# Shaping a nanobody against a Rho-binding antiterminator

A histidine in a loop, just past the end of a strand, was the landmark of this site on the Rho-binding antiterminator of *Pseudoteredinibacter isoporae*. The starting nanobody met it with CDR1 and CDR3, while CDR2 lay along a nearby strand and framework phenylalanines rested farther along the loop. Every structure and effect described here was computed by a predictive model, and no binding was measured.

Target sequence: MLSCQIYDVLELCCIYHLAIKVELESGQCVHGVPSDLGKDHSGDEILEILLHAVPSKTKHAIKLSQIVSIEALVQNPHFDKVEFLPENKK

Starting nanobody: QVQLQESGGGVVGPGGSLRLACAFSGRTSIILAIAWFRQTPGEERDFVAAIELEGGLTSYGDFVEGRFTITRDNAKNTVNLQMNFLKPEDTADYYCAALRINAPPGEYSYWGQGTQVTVSS

In silico complex, binder last:
């Protein structure tokens, strides 16, 4: 379970359309604009993100449990980078 | 500050294969993704495929239906598009494009000159 502070940052990204880089436990990176927080069919918490590289606003679902960090692509007053450290996944 | 050059276009029969290459150079540290687009005369450019340079995430247009594969050659600044099971409707000019890290979503600003792909019997 992620800390309330991490959920707040993710919600801010969705509300203000803040472009981010998401680093996954696999080492993969995803660049895009978060659009929603939700759950998949298995009940896993997900971040829906609009992929930056695709013009048609293609949605991509990322399981929150797989995220290592998020980083702002453009300077904003809310955050620069947030690490999803093990103590933040409790 | 980024240059793109396509190669590998040509003429092939239906069901055939072609491999396109996009060589990119210049200030490559500002590039988030390389993509392929295609265009037929009188139509808007269609998104074909993209690869993010960090982490290698790939995306494809719906019409690709698993027939094309975009890859990056790590030893070179080259992105390839392997096109299999080509159909006549794949006939188009194919363009390589680059997306800057700080660009708006989907707003590609660097473009190559294009390479023609013709699928005919």
């Amino acid at each position: 379970m992620l800390s309330c502070q991490i959920y707040d940052v993710l919600e801010l990204c969705c509300i203000y359309h803040l472009a981010i880089k998401v680093e996954l436990e696999s080492g993969q990176c995803v660049h895009g604009v978060p659009s929603d927080l939700g759950k998949d069919h298995s009940g896993d918490e997900i971040l829906e993100i609009l992929l930056h590289a695709v013009p048609s606003k293609t949605k991509h679902a990322i399981k929150l449990s797989q995220i290592v960090s998020i980083e702002a692509l453009v300077q904003n007053p809310h955050f620069d980078k947030v690490e999803f450290l093990p103590e933040n996944k409790k | 500050q980024v240059q793109l050059q396509e190669s590998g276009g040509g003429v092939v029969g239906p069901g055939g294969s072609l491999r396109l290459a996009c060589a990119f150079s210049g200030r490559t540290s500002i590039i988030l993704a390389i993509a392929w687009f295609r265009q037929t005369p009188g139509e808007e450019r269609d998104f074909v495929a993209a690869i993010e340079l960090e982490g290698g995430l790939t995306s494809y247009g719906d019409f690709v239906e698993g027939r094309f594969t975009i890859t990056r050659d790590n030893a070179k600044n080259t992105v390839n598009l392997q096109m299999n099971f080509l159909k006549p409707e794949d006939t188009a000019d194919y363009y390589c494009a680059a997306l800057r890290i700080n660009a708006p979503p989907g707003e590609y600003s660097y473009w190559g000159q294009g390479t023609q792909v013709t699928v005919s019997s």

Numbering is sequential along each chain and follows no antibody scheme. Each candidate was made from, and compared with, the best design so far, called the parent. All replacements were in the nanobody.

## 1. Pro105Tyr

Pro105, in CDR3, rested against that landmark, target His52. With tyrosine in its place, the candidate ranked worse. The ring kept His52 and reached target Leu50 and Lys57, while binder Leu99 picked up target Ala53. These added contacts did not explain the decline.

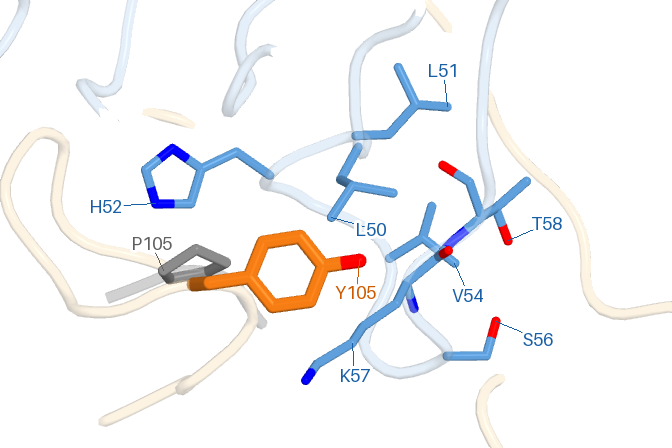
Pro105Tyr near target Leu50, His52 and Lys57, with the old side chain gray, the new one orange and target residues blue. The close-ups each come from a single predicted structure, whose polar contacts are dashed; the text follows the consensus of the predictions, so the two can differ.

## 2. Leu32Ser

Serine replaced the CDR1 leucine that packed against target His31 and His52. Predicted affinity decreased. Ser32 hydrogen-bonded to His52 but gave up the packing, and binder Glu54 stopped packing against target Lys21. A small hydroxyl was probably poor compensation for a nonpolar surface against the histidine rings.

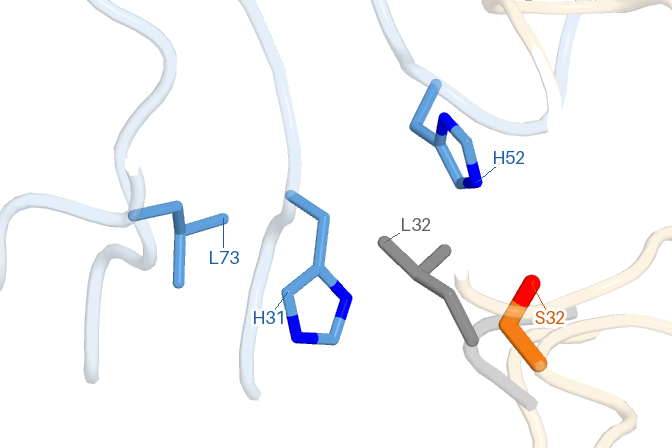
Leu32Ser beside target His31, His52 and Leu73.

## 3. Glu52Gln and Leu99Phe

Binder Glu52, in CDR2, lay against target His31 and hydrogen-bonded to its side chain and backbone, while Leu99 in CDR3 touched target His52. Changing them to glutamine and phenylalanine was predicted to diminish binding sharply.

Yet Gln52 preserved the glutamate's contacts, and Phe99 added target Ala53. The lost charge or the rigid ring might have been responsible, but the contacts offered no answer.

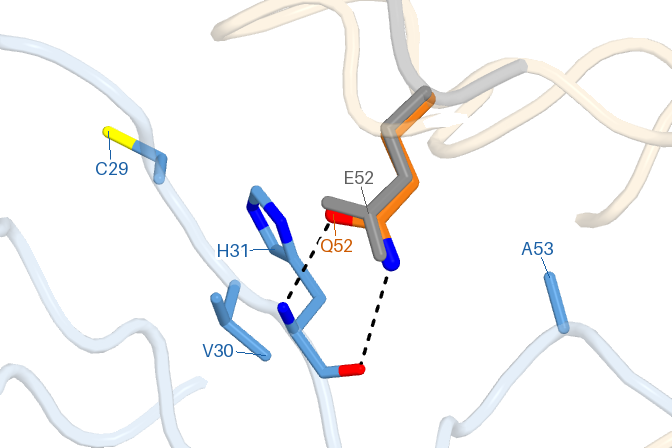
Glu52Gln with target Val30, His31 and Ala53.

## 4. Glu52Lys

The same glutamate, hydrogen-bonded to target His31, next became lysine on its own. The predicted effect was strongly negative, and the model could not place the nanobody reliably. Lysine cannot accept hydrogen bonds as glutamate does, and its positive charge may have been hard to accommodate beside target Val30 and His31.

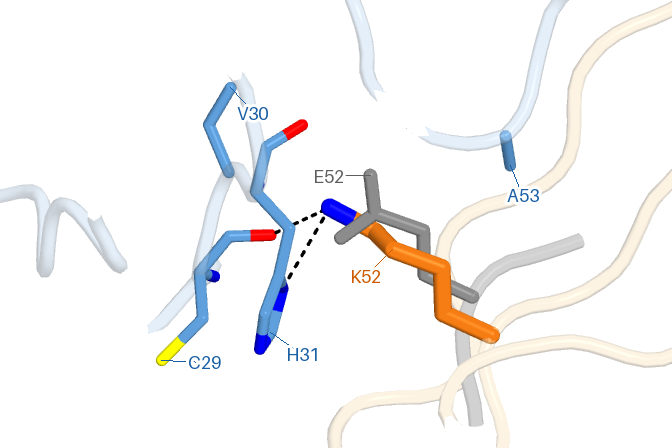
Glu52Lys near target Cys29, Val30 and His31.

## 5. Ser59Lys

Lysine was substituted for Ser59 of CDR2, which only grazed target Leu51 and Val54. By the model, this candidate was less likely to bind. The longer chain packed against both residues and target His60, and binder Pro105 gained target Val33, but Glu54 lost its packing on target Lys21. Bringing a charge against a largely nonpolar patch may have outweighed the extra contact.

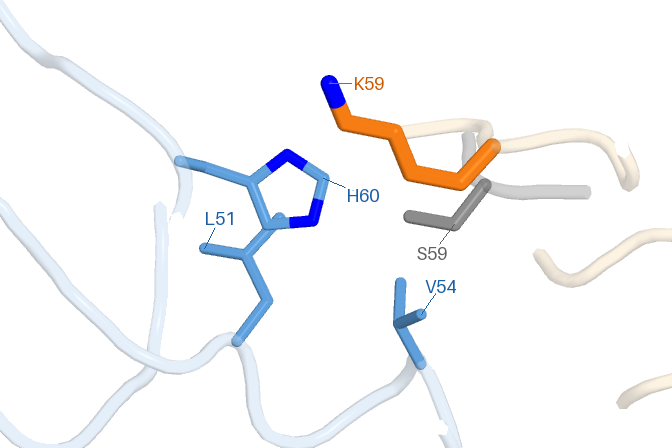
Ser59Lys among target Leu51, Val54 and His60.

## 6. Leu57Tyr

Leu57, a CDR2 residue lying on target Gln28 and Val30, became tyrosine. Predicted affinity increased, and this candidate became the parent.

Tyr57 kept those partners and extended to target Leu24. Binder Glu52 also gained packing on target Val30, although Glu54 no longer packed on target Lys21 and binder Ala103 lost its backbone hydrogen bond to target His52. The flat ring probably covered the nonpolar surface of these strands more fully than leucine had.

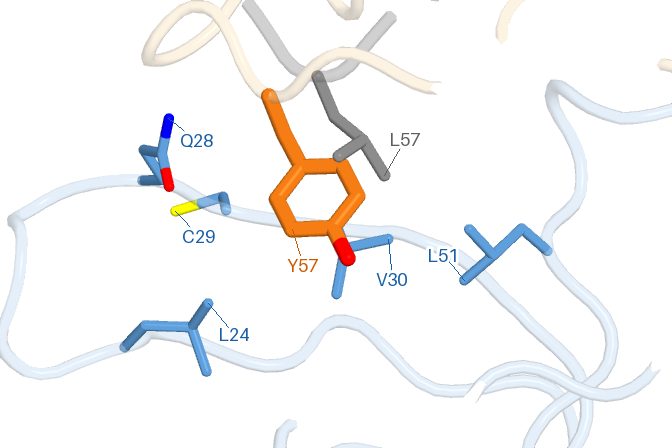
Leu57Tyr against target Leu24, Gln28 and Val30.

## 7. Glu54Ala and Gly55Leu

These replacements were neighbors in CDR2. Glu54 formed a salt bridge with target Lys21 and touched Cys29, while Gly55 skimmed target Gly27, Gln28 and Cys29. The pair ranked far worse than the parent.

Leu55 packed against Gln28 and Cys29, but Ala54 held no lasting contact. Losing the salt bridge was a plausible cause, as was losing a glycine that may have helped the loop turn. The two could not be separated.

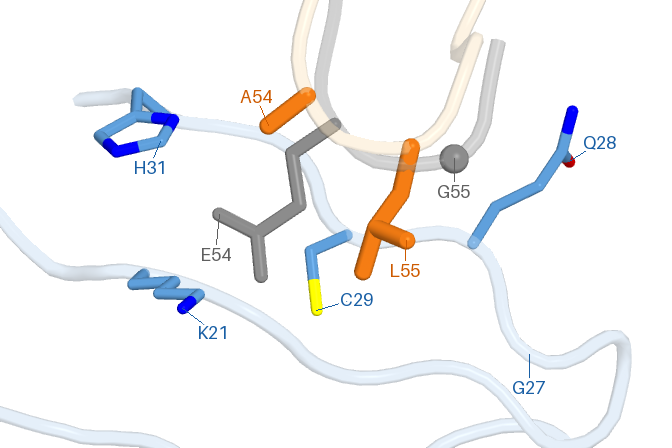
Glu54Ala and Gly55Leu near target Lys21, Gln28 and Cys29.

## 8. Gly55Ser and Tyr57Leu

Here Gly55, lightly touching target Gly27 through Cys29, became serine, and Tyr57, on target Leu24, Gln28 and Val30, reverted to leucine. Predicted affinity fell steeply, and no dependable binding arrangement emerged. Leucine had already ranked below tyrosine, so the reversion probably contributed. Serine may have added strain in the loop, but it was not tested alone.

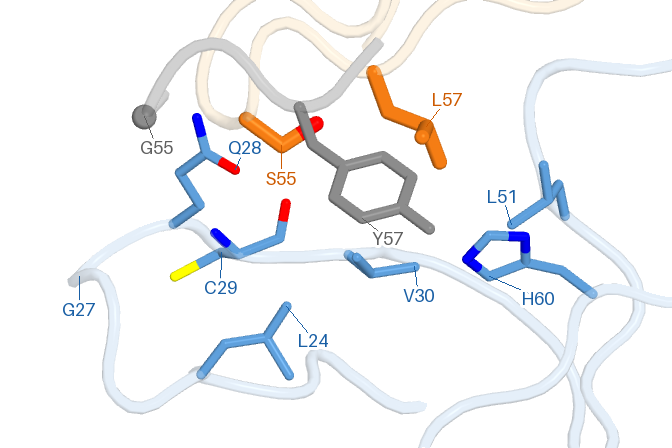
Gly55Ser and Tyr57Leu with target Leu24, Gly27, Gln28 and Val30.

## 9. Glu52Phe and Leu99Met

Phenylalanine replaced binder Glu52, which packed on target Val30 and His31 and hydrogen-bonded to the latter. Methionine replaced Leu99, against target His52. Together they were predicted to boost binding, and both joined Tyr57 in the new parent.

Phe52 gave up the hydrogen bonds but spread across target Val30, His31, Leu51 and Ala53. Met99 touched target His52 and Ala53, and Tyr57 now reached target Leu51, while binder Ala50 eased off Ala53. Broader nonpolar packing seemed the likeliest explanation, though neither replacement could be credited alone.

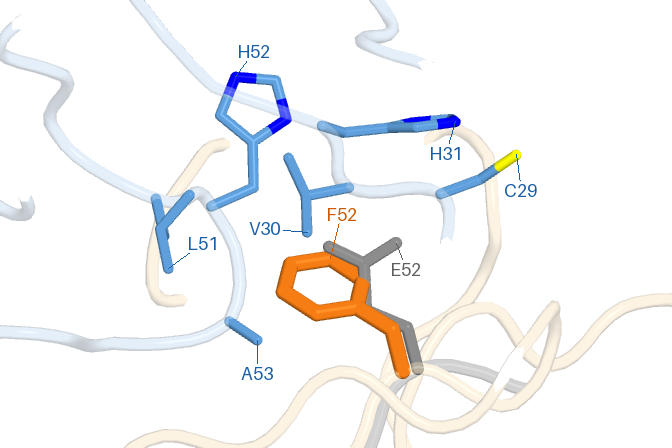
Glu52Phe amid target Val30, His31, Leu51 and Ala53.

## 10. Ala50Tyr

Ala50 of CDR2, now only brushing target Ala53, was enlarged to tyrosine. The model rated this candidate much less likely to bind and gave no trustworthy placement for it. The alanine's light contact need not have meant spare room, and a large ring may have crowded the target or neighboring binder side chains.

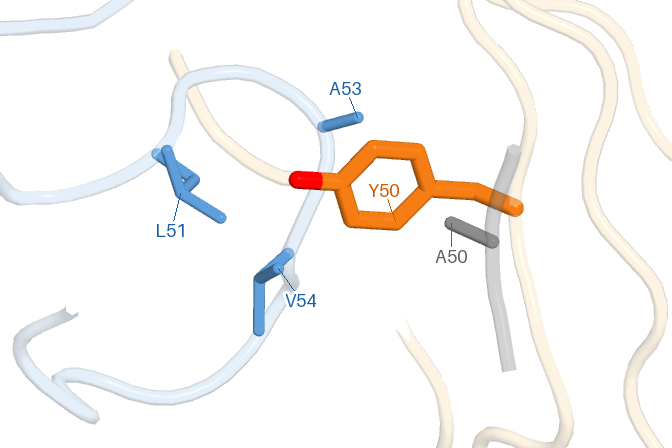
Ala50Tyr near target Leu51, Ala53 and Val54.

## 11. Phe52Glu and Glu54Arg

Binder Phe52, on target Val30, His31, Leu51 and Ala53, returned to glutamate. Arginine replaced Glu54, which paired with target Lys21 and held Cys29 through packing and a backbone hydrogen bond. The predicted effect was large and negative.

Glu52 recovered its hydrogen bonds to His31 but did not reach Leu51 or Ala53. Arg54 found no stable partner, although the backbone of binder Gly56 gained a hydrogen bond to target Gln28. Reduced packing and repulsion from Lys21 could both have contributed.

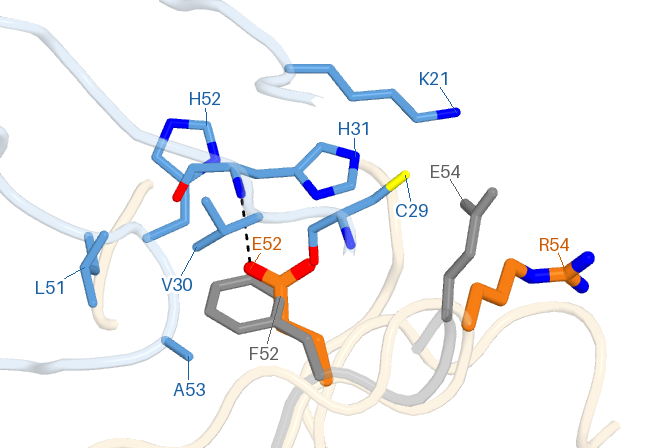
Phe52Glu and Glu54Arg with target Lys21, Cys29, His31 and Leu51.

## 12. Ile101Asn

Asparagine took the place of Ile101, a CDR3 residue in marginal contact with target His31. The ranking hardly moved, and the parent was retained. Asn101 was just as peripheral, and binder Ala50 regained packing on target Ala53. This position probably engaged the target too little for polarity to matter.

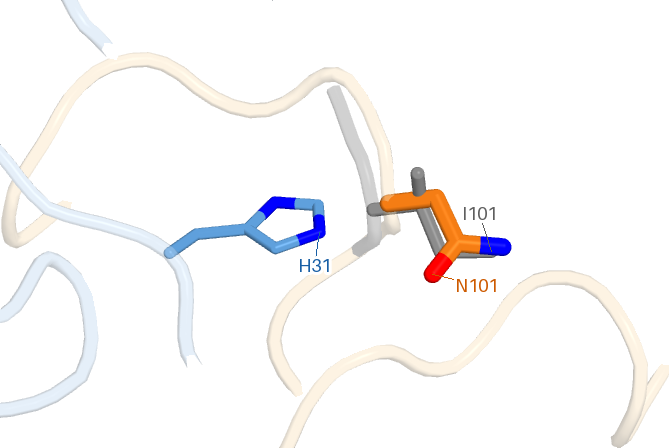
Ile101Asn beside target His31.

## 13. Tyr57Ser

Tyr57, by now covering target Leu24, Gln28, Val30 and Leu51, was cut back to serine. Predicted affinity decreased greatly, and the model no longer settled on a convincing complex. Serine retained a hydroxyl but had neither the ring nor its reach, which suggested that covering this patch was tyrosine's main contribution.

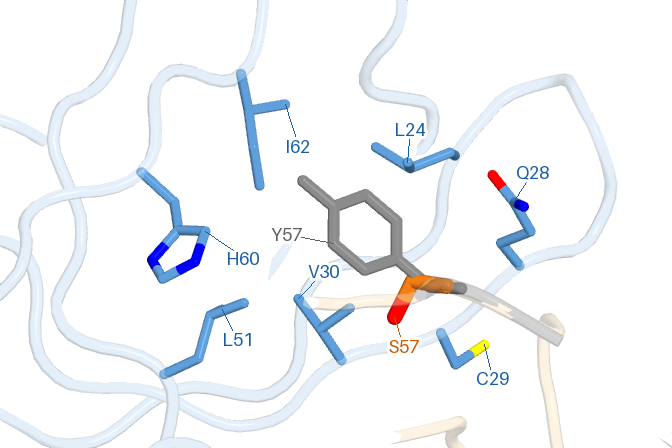
Tyr57Ser, overlaid on the parent's pose, with target Leu24, Gln28, Val30 and Leu51.

## 14. Ile101Ala

Ile101, at the fringe of target His31, was shortened to alanine. The predicted effect was neutral, so the parent stood. Ala101 also made only glancing contact with the histidine, supporting the view that this side chain did little at the interface.

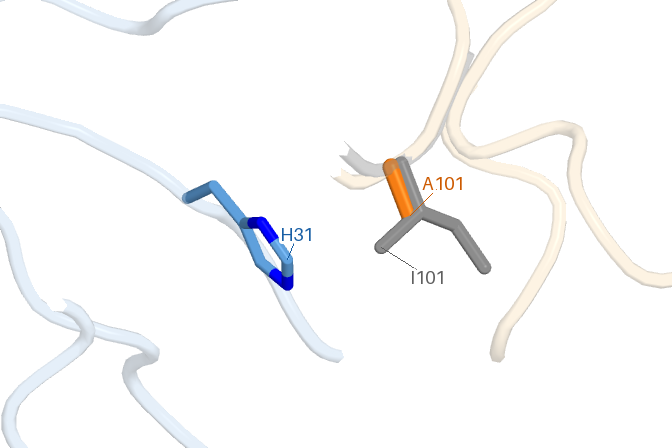
Ile101Ala next to target His31.

## 15. Pro105Lys

The CDR3 proline resting on target His52 was changed to lysine. This candidate ranked about level with the parent and was not carried forward.

Lys105 packed on target Leu50 and His52 and hydrogen-bonded to the target backbone at Val54 and Ser56. The cost of ordering a flexible chain and stripping water from its charge may have canceled those gains. As with tyrosine earlier, more contact here brought no predicted benefit.

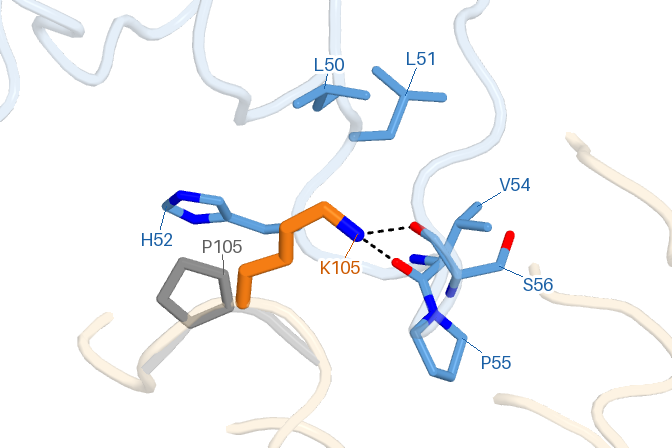
Pro105Lys alongside target Leu50, His52, Val54 and Ser56.

## 16. Leu32Lys and Phe52Trp

Leu32, against target His31, became lysine, while binder Phe52, on target Val30, His31, Leu51 and Ala53, became tryptophan. The combination was predicted to diminish binding severely.

Lys32 still packed on His31 and hydrogen-bonded to it and to target His52. Trp52 gained His52 but lost Leu51. The larger ring may have fitted the nonpolar patch poorly, or the lysine's charge may have been costly beside the histidines.

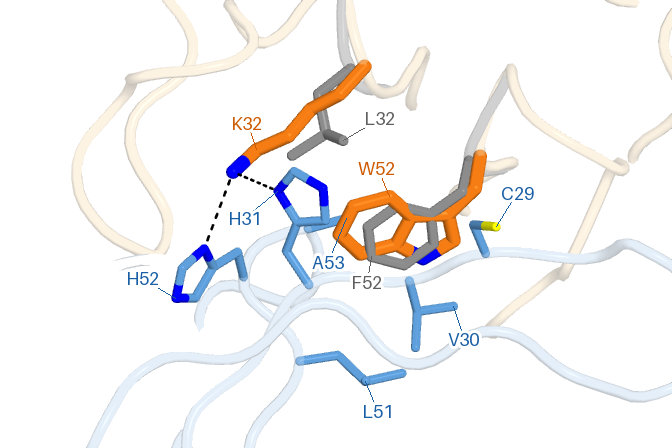
Leu32Lys and Phe52Trp near target His31, Leu51 and His52.

## 17. Tyr57His and Gly106Tyr

Histidine replaced Tyr57 on target Leu24, Gln28, Val30 and Leu51. Tyrosine replaced Gly106 of CDR3, whose backbone hydrogen-bonded to that of target His52. The candidate ranked worse.

His57 retained only Gln28 and Val30. Tyr106 kept the backbone bond and added packing on target His52, Val54 and Pro55. Uncovering the target leucines would fit the other results at position 57, though a cost from Tyr106 could not be excluded.

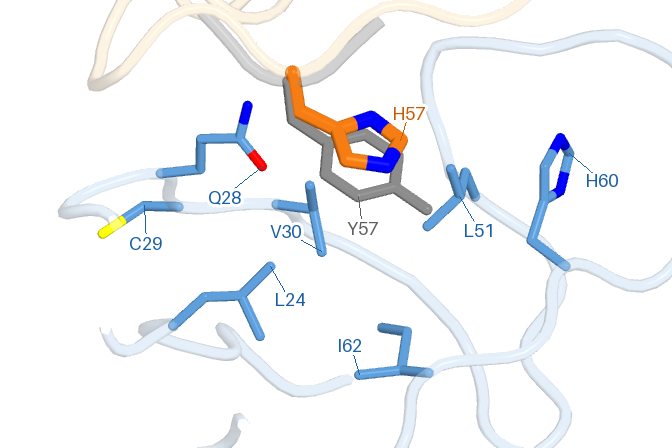
Tyr57His with target Leu24, Gln28, Val30 and Leu51.

## 18. Ala50Lys and Tyr57Trp

Ala50, just within reach of target Ala53, became lysine, and Tyr57, on target Leu24, Gln28, Val30 and Leu51, became tryptophan. By the model, binding was far less likely, and the complex was too uncertain for its contacts to be read. Crowding at position 50 would agree with Ala50Tyr, so the effect of tryptophan alone remained unknown.

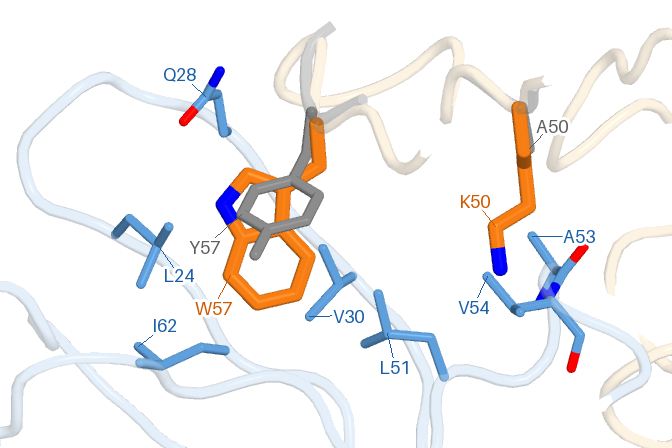
Ala50Lys and Tyr57Trp, overlaid on the parent's pose, near target Leu24, Val30, Leu51 and Ala53.

## The final design and what the target favors

The best design was candidate 9, carrying Glu52Phe, Leu57Tyr and Leu99Met. It ranked far better than the starting nanobody, and its interface was predicted with confidence.

Final nanobody: QVQLQESGGGVVGPGGSLRLACAFSGRTSIILAIAWFRQTPGEERDFVAAIFLEGGYTSYGDFVEGRFTITRDNAKNTVNLQMNFLKPEDTADYYCAAMRINAPPGEYSYWGQGTQVTVSS

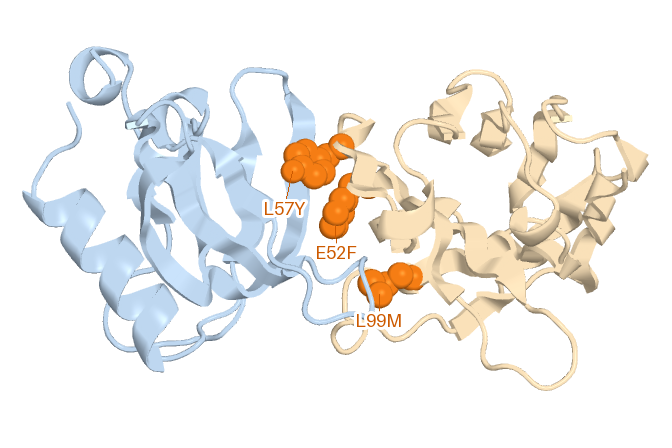
The whole final complex, with the target pale blue, the binder pale orange and the side chains of Phe52, Tyr57 and Met99 as orange spheres.

The predictions favored aromatic CDR2 side chains over the target's nonpolar patch of Leu24, Val30, Leu51 and Ala53. Tyrosine at binder position 57 had the clearest support, outranking both leucine and serine in single replacements. Phenylalanine at 52 was favored together with a flexible, nonpolar methionine at 99.

Around that core, the favored design kept an acidic Glu54 opposite target Lys21, a glycine at 55 and a nonpolar Leu32 on target His31. Its small Ser59 hydrogen-bonded to target His60. The target loop from His52 to Pro55 was held by binder Pro105, the Gly106 backbone, Tyr108 and the framework's Phe37 and Phe47, although the last three were never varied.

The predictions argued against bulk at binder position 50, lysine at 52 or 59, serine at 32 or 57, and tyrosine at 105. Paired replacements that removed Glu54 or Gly55 also fared poorly, whereas position 101 tolerated a polar or a smaller residue. Extra contacts alone were an unreliable guide, and the model preferred well-fitted nonpolar coverage of the central patch with the neighboring salt bridge intact.